# An antibody Fv against a Nocardia acyl carrier protein

One arginine stood out on the target, an acyl carrier protein from Nocardia. Projecting from a helix, it met both chains of the antibody Fv and formed a salt bridge with a glutamate from each.

Target sequence: MTERFTIQTLREILGEHVGVDIAPGELAAADRLTMEELGVDSLAVFEIQSVVQGDFGVTLPAALLEMTGAQVVRYVDRYVNGEAA

Starting Fv: VH: QVQLQQSGPRLVRPSQTLSLTCAISGDSVNTLGNAWSWIRQSPSRGLEWLGRTEYYQKFFNDYAVSVKSRITVNPDTSRNQFTLQLNSVTPEDTALYYCARTNFKFGGPLFDYWGQGTLVTVSS VL: QSALTQPASVSGSPGQSITISCTGTSSDIGEYDYVTWYQQHPDKAPKVLLYQVDKRPSGVSSRFSGSKSGNTASLTISGLQAEDQADYHCSSEDWNNAVVFGGGTKLTVL

Predicted starting complex, target first:
């Protein structure tokens, strides 16, 4: 079973594992703000990396805090669904 | 101060391969999350996105359907550049060719830095 | 449908407001809020004017504003100035991860 990683997926991870609560109507904020700006700290990085690796088989980079929600979603999507050059 | 410097021939014969190079300074072709596109412009078709290479610890490519069978975009990390190869050109490929950095930071493609443009004529 | 539809030309006098439309489909402009507007002066590369429909980059005048309704995005330029005379292009991402541009609009300031 292949599950898509979407901005909704990221919102759920942030809520369940980081305690960052983004209302469904505020998904545009998750797109534009970095993980750090959304309230993710260095300990939460390891939790997010663990969940994404376990659920999608994708290793998010150490620089996760500097990535916007849109960049995280695209990173995972490229690995799950993209064609390598 | 990102700068994109284009090079390549300005005249190409029909059926040959158009090859252009875009050298990057002030950024790296393999910076995480950066993408690098080729876009062309003609009076009859306006701006037309051709394709990109996108780095997420390895390179992923996307191409416009109209050219997908003929195009390759190649990153070159050792020279910090990326190239366009467009095979089997016709006079309809005559255009001003741009390279551009594609920024996905805000959810969609944003072309924030452009090369100087190269007018390529396809004619016998 | 592979291109967005823009009027070929619009004109206005200094101090007036004008609006340039950009019409796509439910698979691009209708699906996403990823409309970008570019301004292009003669012999220059395009530059970003608005992104995400209505967001202005730093250094872009508040005279430029954007909106979207259904499959149509709009760029409004208020208080027209001679320097606004240029070509204007819209773009969007489609569901195939490709970029589509409009045909471009030549703005003449009379």
């Amino acid at each position: 079973m292949t599950e898509r990683f979407t901005i909704q997926t990221l919102r759920e991870i942030l809520g369940e594992h980081v305690g960052v609560d983004i209302a469904p109507g505020e998904l545009a904020a998750a797109d534009r703000l970095t993980m750090e700006e959304l309230g993710v700290d260095s300990l939460a990085v390891f939790e997010i990396q663990s969940v994404v690796q376990g659920d999608f088989g994708v290793t998010l980079p150490a620089a996760l805090l500097e990535m916007t929600g849109a960049q995280v979603v695209r990173y995972v999507d490229r690995y799950v669904n993209g064609e390598a050059a | 101060q990102v700068q994109l410097q284009q090079s390549g021939p300005r005249l190409v014969r029909p059926s040959q391969t158009l090859s252009l190079t875009c050298a990057i300074s002030g950024d790296s072709v393999n910076t995480l999350g950066n993408a690098w596109s080729w876009i062309r412009q003609s009076p009859s078709r306006g701006l037309e996105w051709l394709g990109r290479t996108e780095y997420y610890q390895k390179f992923f490519n996307d191409y416009a359907v109209s050219v997908k069978s003929r195009i390759t975009v190649n990153p070159d990390t050792s020279r910090n550049q990326f190239t366009l190869q467009l095979n089997s050109v016709t006079p309809e490929d005559t255009a001003l060719y741009y390279c551009a950095r594609t920024n996905f930071k805000f959810g969609g493609p944003l072309f924030d830095y452009w090369g100087q443009g190269t007018l390529v004529t396809v004619s016998s | 449908q592979s291109a967005l539809t823009q009027p070929a030309s619009v004109s206005g006098s200094p101090g007036q407001s004008i609006t340039i439309s950009c019409t796509g489909t439910s698979s691009d402009i209708g699906e996403y809020d990823y409309v970008t507007w570019y301004q292009q002066h003669p012999d220059k590369a395009p530059k970003v004017l608005l992104y995400q429909v209505d967001k202005r980059p730093s250094g872009v005048s508040s005279r430029f504003s954007g909106s979207k309704s259904g499959n149509t995005a709009s760029l409004t330029i208020s208080g027209l100035q001679a320097e606004d005379q240029a070509d204007y292009h819209c773009s969007s991402e489609d569901w195939n991860n490709a970029v589509v541009f409009g045909g471009g609009t030549k703005l003449t300031v009379l």

All structures and binding changes described here were predicted by computation, not observed. Binder residues are marked HC (heavy chain) or LC (light chain), target residues have no prefix, and numbering is sequential along each chain.

That arginine was R74, and its partners were HC E54 and LC E93. Nearby, CDR-H2 ran past Y75, R78 and Y79 to the target's C-terminal tail, while CDR-H3 and CDR-L2 reached R32. Each variant was built on and compared with the template, the best design up to that point.

## LC N97->Y

The model predicted improved binding for LC N97->Y, in CDR-L3. The asparagine had hydrogen-bonded to R74, whereas tyrosine bonded to D77 and lay against R78. A ring with a polar tip probably suited this pair of charged side chains. The variant became the template.

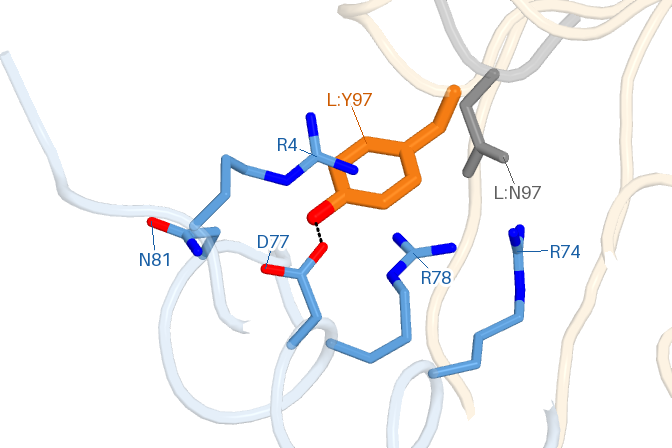
LC N97->Y, with the old side chain gray, the new one orange, and target residues R4, R74, D77, R78 and N81 blue. These views use one predicted model apiece and draw its polar contacts as dashes; the description keeps to bonds found in a majority of the models.

## HC Q57->W

With HC Q57->W, in CDR-H2, the binder was expected to bind less tightly. A hydrogen bond to Y75 gave way to ring packing, and HC Y56, HC K58 and HC F60 all lost contacts with Y79. The bulky indole may have displaced the loop, and the swap was dropped.

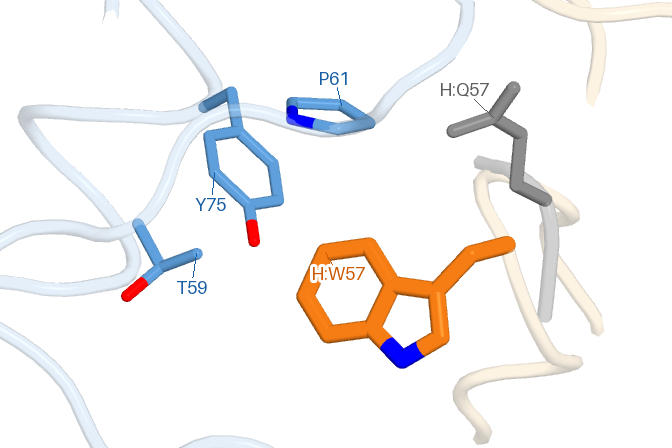
HC Q57->W near T59, P61 and Y75, with the old binder laid onto the new pose.

## HC F60->Y

Predicted affinity declined with HC F60->Y, also in CDR-H2. Phenylalanine had spanned R78, Y79 and the tail from G82 to A84, but tyrosine kept only the tail. Its hydroxyl apparently fitted poorly where the helix ended. The template stood.

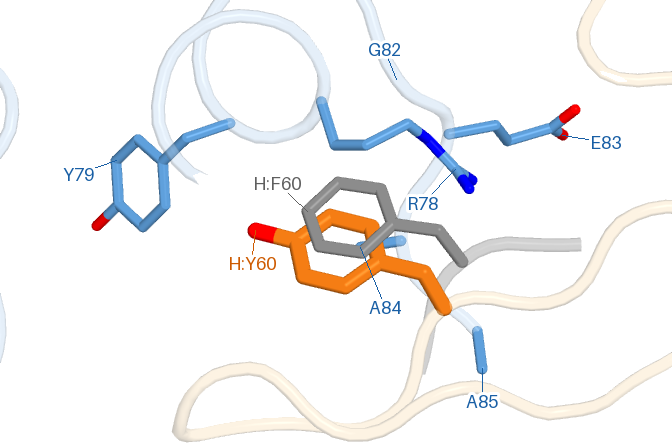
HC F60->Y beside R78, Y79 and G82 through A85.

## HC Y56->K and LC Y32->R

In this model, HC Y56->K with LC Y32->R appeared to leave the binder far worse at binding. HC Y56 had rested against R74, Y75 and R78, while LC Y32, in CDR-L1, only grazed R4. The variant could not be placed reliably on the target and was discarded. Repulsion between the added positive charges and the target's arginines was plausible, though neither swap was isolated.

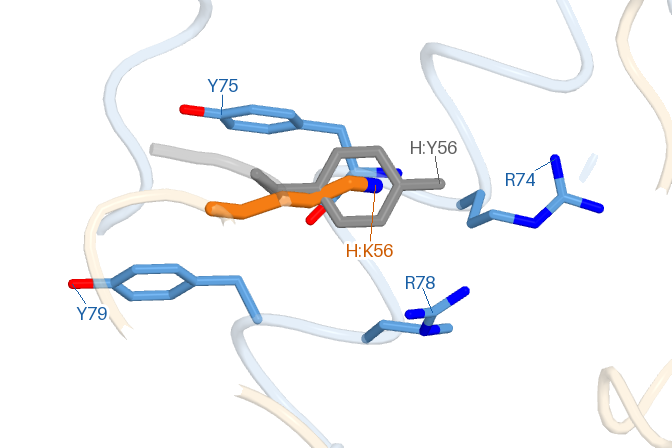
HC Y56->K with R74, Y75, R78 and Y79.

## HC F60->L

The model returned impaired binding for HC F60->L. Leucine still reached R78 and G82 but gave up Y79, E83 and A84, and HC Y56 lost its backbone hydrogen bond to Y79. Taken with the tyrosine result, this suggested a need for a broad, wholly nonpolar ring. Phenylalanine stayed.

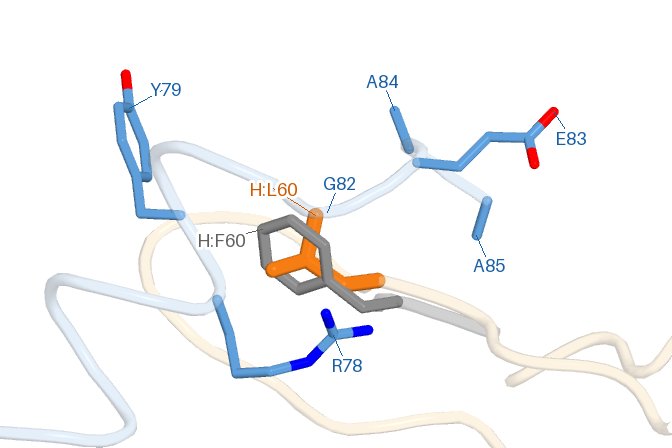
HC F60->L beside R78, Y79 and G82 through A85.

## HC F104->R

With HC F104->R, in CDR-H3, the binder was expected to bind about as tightly. Packing against R74 was replaced by a close approach of like charges, while LC Y34 gained a hydrogen bond to D31. Either gains offset losses or the phenyl ring had contributed little. The template was unchanged.

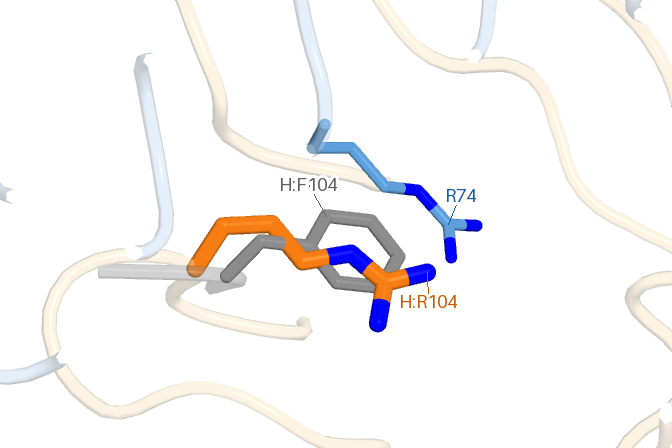
HC F104->R next to R74.

## LC W95->T

Computed affinity showed no real departure from the template with LC W95->T, in CDR-L3. Tryptophan had leaned on R4 and made a backbone hydrogen bond to it, whereas threonine held no lasting contact. That attachment therefore seemed to be worth little. The swap was not carried forward.

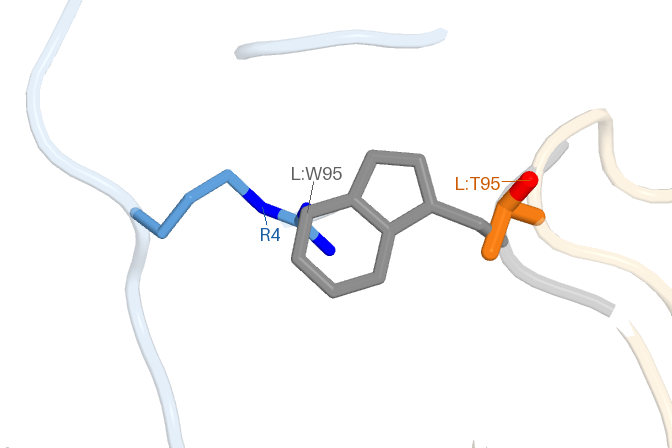
LC W95->T next to R4.

## HC Q57->R and HC K58->F

As modelled, HC Q57->R with HC K58->F left the binder much worse at binding. The glutamine had hydrogen-bonded to Y75, and the lysine had lain along Y79 and A84. No dependable arrangement of the complex emerged, so the loss could not be traced to new contacts or to either swap. Both were dropped.

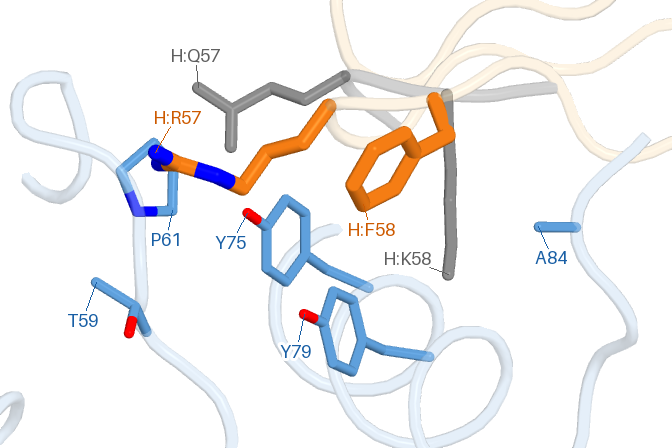
HC Q57->R and HC K58->F with T59, P61, Y75, Y79 and A84.

## HC L32->E and LC W95->S

The prediction for HC L32->E with LC W95->S was impaired binding. In CDR-H1, leucine had nestled against P61 and Y75, which glutamate only brushed, and in CDR-L3 serine let go of R4. Since threonine had been tolerated at LC 95, suspicion fell on the charge placed against a nonpolar patch, although that swap was not tested alone. The template stood.

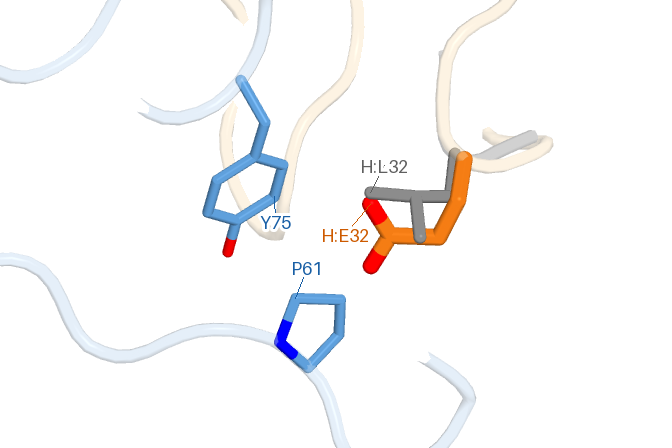
HC L32->E beside P61 and Y75.

## HC F104->G and HC F106->Y

With HC F104->G and HC F106->Y, both in CDR-H3, the binder was expected to bind more tightly. Glycine gave up R74 and only skimmed T68, A70 and Q71, while tyrosine kept the old ring's contact with R32. Elsewhere, HC L32 and HC Y56 gained contacts with Q71 as HC K105 lost its own, and LC Y34 bonded to D31. Removing bulk may have let the interface resettle, but the credit belonged to the pair, and both entered the template.

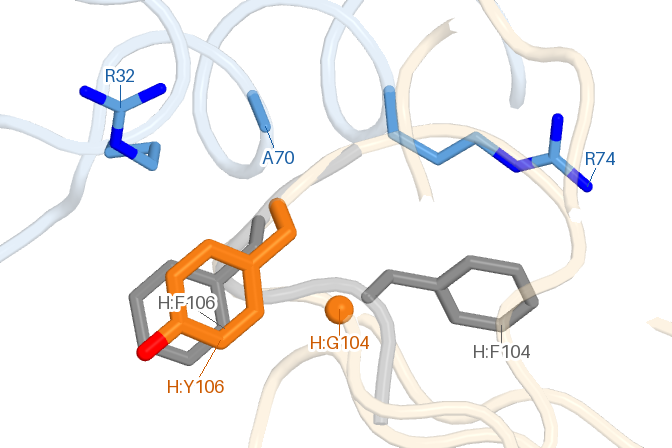
HC F104->G and HC F106->Y with R32, A70 and R74.

## HC Y56->H

Predicted affinity improved on the template with HC Y56->H, in CDR-H2. Histidine lost Q71 but preserved the packing against R74, Y75 and R78 and the backbone hydrogen bond to Y79. A smaller ring may have fitted more comfortably, though the contacts alone did not explain the gain. The swap was kept.

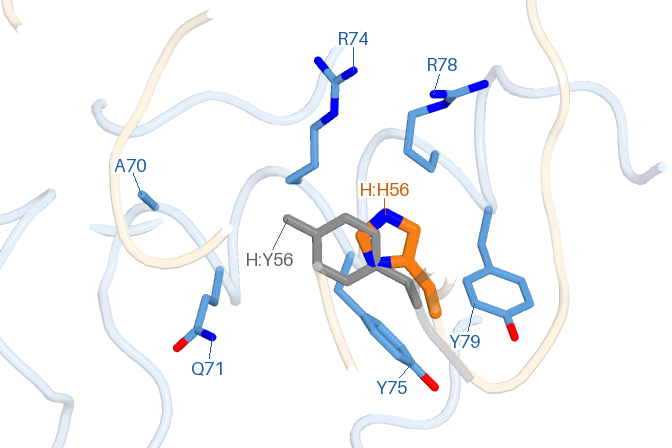
HC Y56->H among Q71, R74, Y75, R78 and Y79.

## HC Q57->G

In this model, HC Q57->G appeared to make the binder far worse at binding. In the template, glutamine only lightly touched P61, Y75 and Y79, and glycine made no stable contact. So small a change hardly accounted for the result; glycine may instead have made CDR-H2 too flexible. Glutamine stayed.

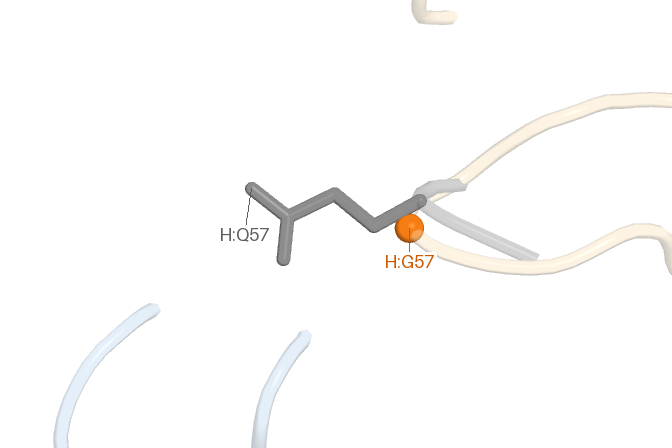
HC Q57->G, with the old binder laid onto the new pose and no target residue near enough to draw.

## LC K55->E and LC Y97->N

The model indicated impaired binding for LC K55->E with LC Y97->N. In CDR-L2, glutamate turned a like-charge encounter with R32 into a salt bridge. Asparagine, however, offered only a hydrogen bond to R74, where tyrosine had by now touched R4, R74, D77, R78 and N81 and bonded to D77. That loss seemed to outweigh the new bridge, and neither swap was kept.

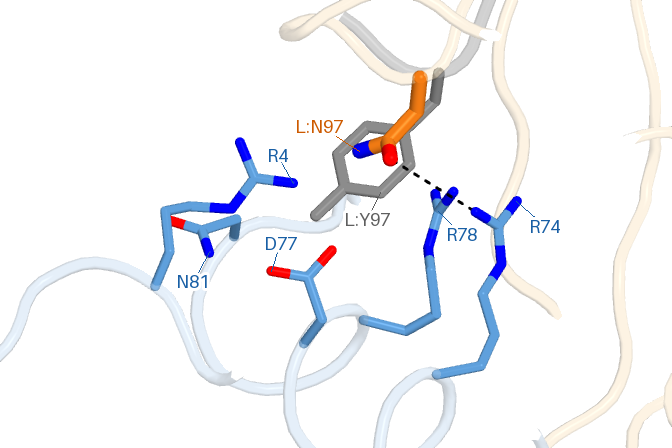
LC Y97->N among R4, R74, D77, R78 and N81.

## LC Y97->N

With LC Y97->N alone, the binder was again expected to bind less tightly. Tyrosine's broad packing and its hydrogen bonds to the side chain and backbone of D77 were exchanged for the bond to R74. This reversal was thus enough to cause a decline, leaving the value of LC K55->E unsettled. The template kept its tyrosine.

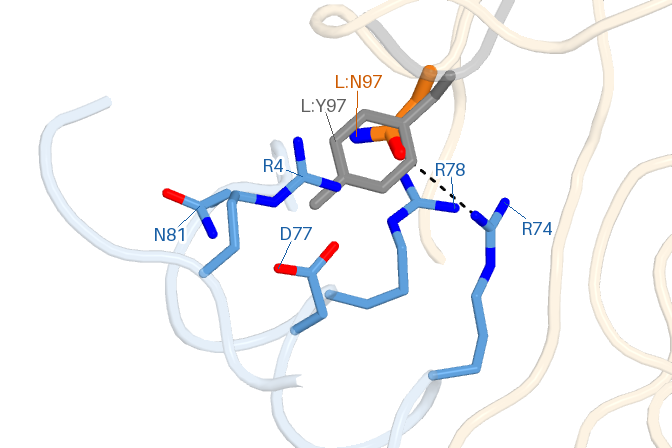
LC Y97->N with R4, R74, D77, R78 and N81.

## HC G104->H

Computed affinity fell steeply with HC G104->H. Glycine had scarcely met A70 and Q71, whereas histidine pressed against R74 and hydrogen-bonded to it, and LC Y97 lost its contact with that arginine. A large side chain here probably crowded R74, as phenylalanine and arginine may also have done. Glycine was retained.

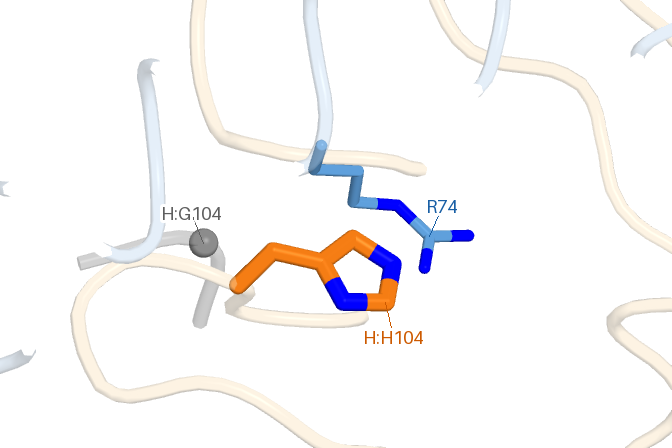
HC G104->H next to R74.

## HC H56->Q

As modelled, HC H56->Q left the binder much worse at binding. Glutamine maintained the contacts with Y75, R78 and Y79 but lost R74, and HC Y106 came away from R32. A flexible amide seemed a poor substitute for the flat ring of histidine or tyrosine. The swap was dropped.

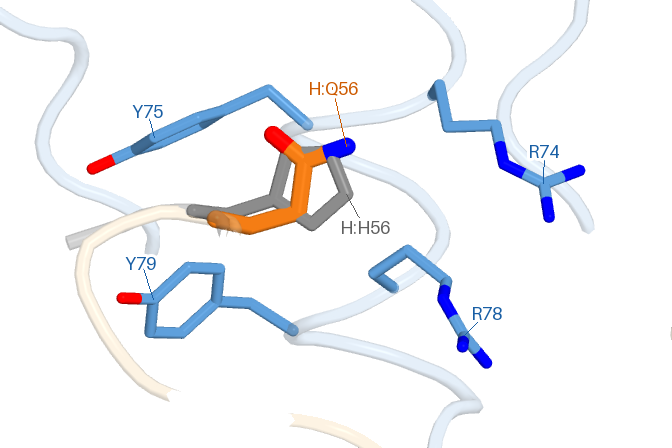
HC H56->Q among R74, Y75, R78 and Y79.

## LC Q52->Y and LC Y97->K

The model predicted severely impaired binding for LC Q52->Y with LC Y97->K. In CDR-L2, the new tyrosine traded a hydrogen bond to R32 for packing against it and a bond to D31. Lysine formed a salt bridge with D77 but forfeited the ring's wide contact and brought positive charge near R4. Earlier results at LC 97 made lysine the likelier cause, without proving it. Neither swap was adopted.

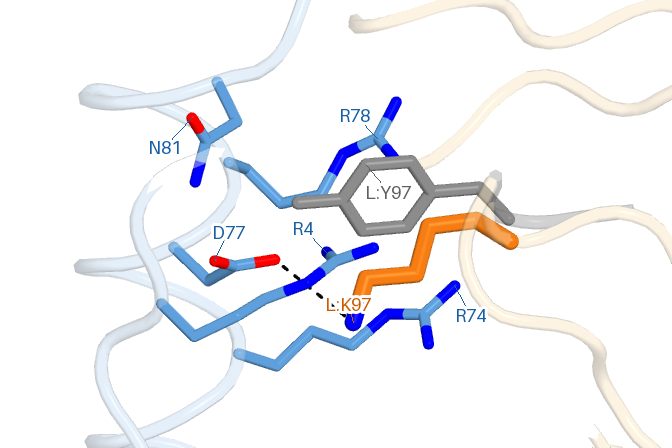
LC Y97->K among R4, R74, D77, R78 and N81.

## The resulting design

The best design carried HC Y56->H, HC F104->G, HC F106->Y and LC N97->Y. It was predicted to bind far better than the starting Fv, and its interface was modelled with confidence.

Final Fv: VH: QVQLQQSGPRLVRPSQTLSLTCAISGDSVNTLGNAWSWIRQSPSRGLEWLGRTEYHQKFFNDYAVSVKSRITVNPDTSRNQFTLQLNSVTPEDTALYYCARTNGKYGGPLFDYWGQGTLVTVSS VL: QSALTQPASVSGSPGQSITISCTGTSSDIGEYDYVTWYQQHPDKAPKVLLYQVDKRPSGVSSRFSGSKSGNTASLTISGLQAEDQADYHCSSEDWNYAVVFGGGTKLTVL

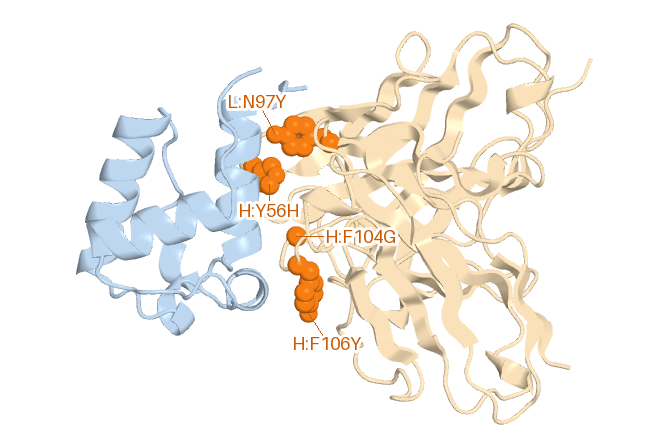
The whole final complex, with the target pale blue, the binder pale orange and the side chains that differ from the start as orange spheres.

## What this target wanted from a binder

The predictions favored aromatic rings and acidic groups around the helix bearing R74, Y75, D77, R78 and Y79. HC E54, HC D62 and LC E93 supplied salt bridges to its arginines, although they were never varied. The choice of ring was specific to each position: compact histidine at HC 56, nonpolar phenylalanine at HC 60, and tyrosine at LC 97, where it could both pack broadly and bond to D77.

Around this core, the model preferred glutamine at HC 57, glycine at HC 104 alongside tyrosine at HC 106, and probably a nonpolar residue at HC 32. LC 95 appeared to matter little.

The predictions argued against losing the core rings, putting tryptophan or glycine at HC 57, and refilling HC 104. Added positive charge at HC 56, HC 57 or LC 97 also looked risky, though it was tried only in paired swaps. A new hydrogen bond or salt bridge did not rescue predicted binding when ring packing along the helix was lost.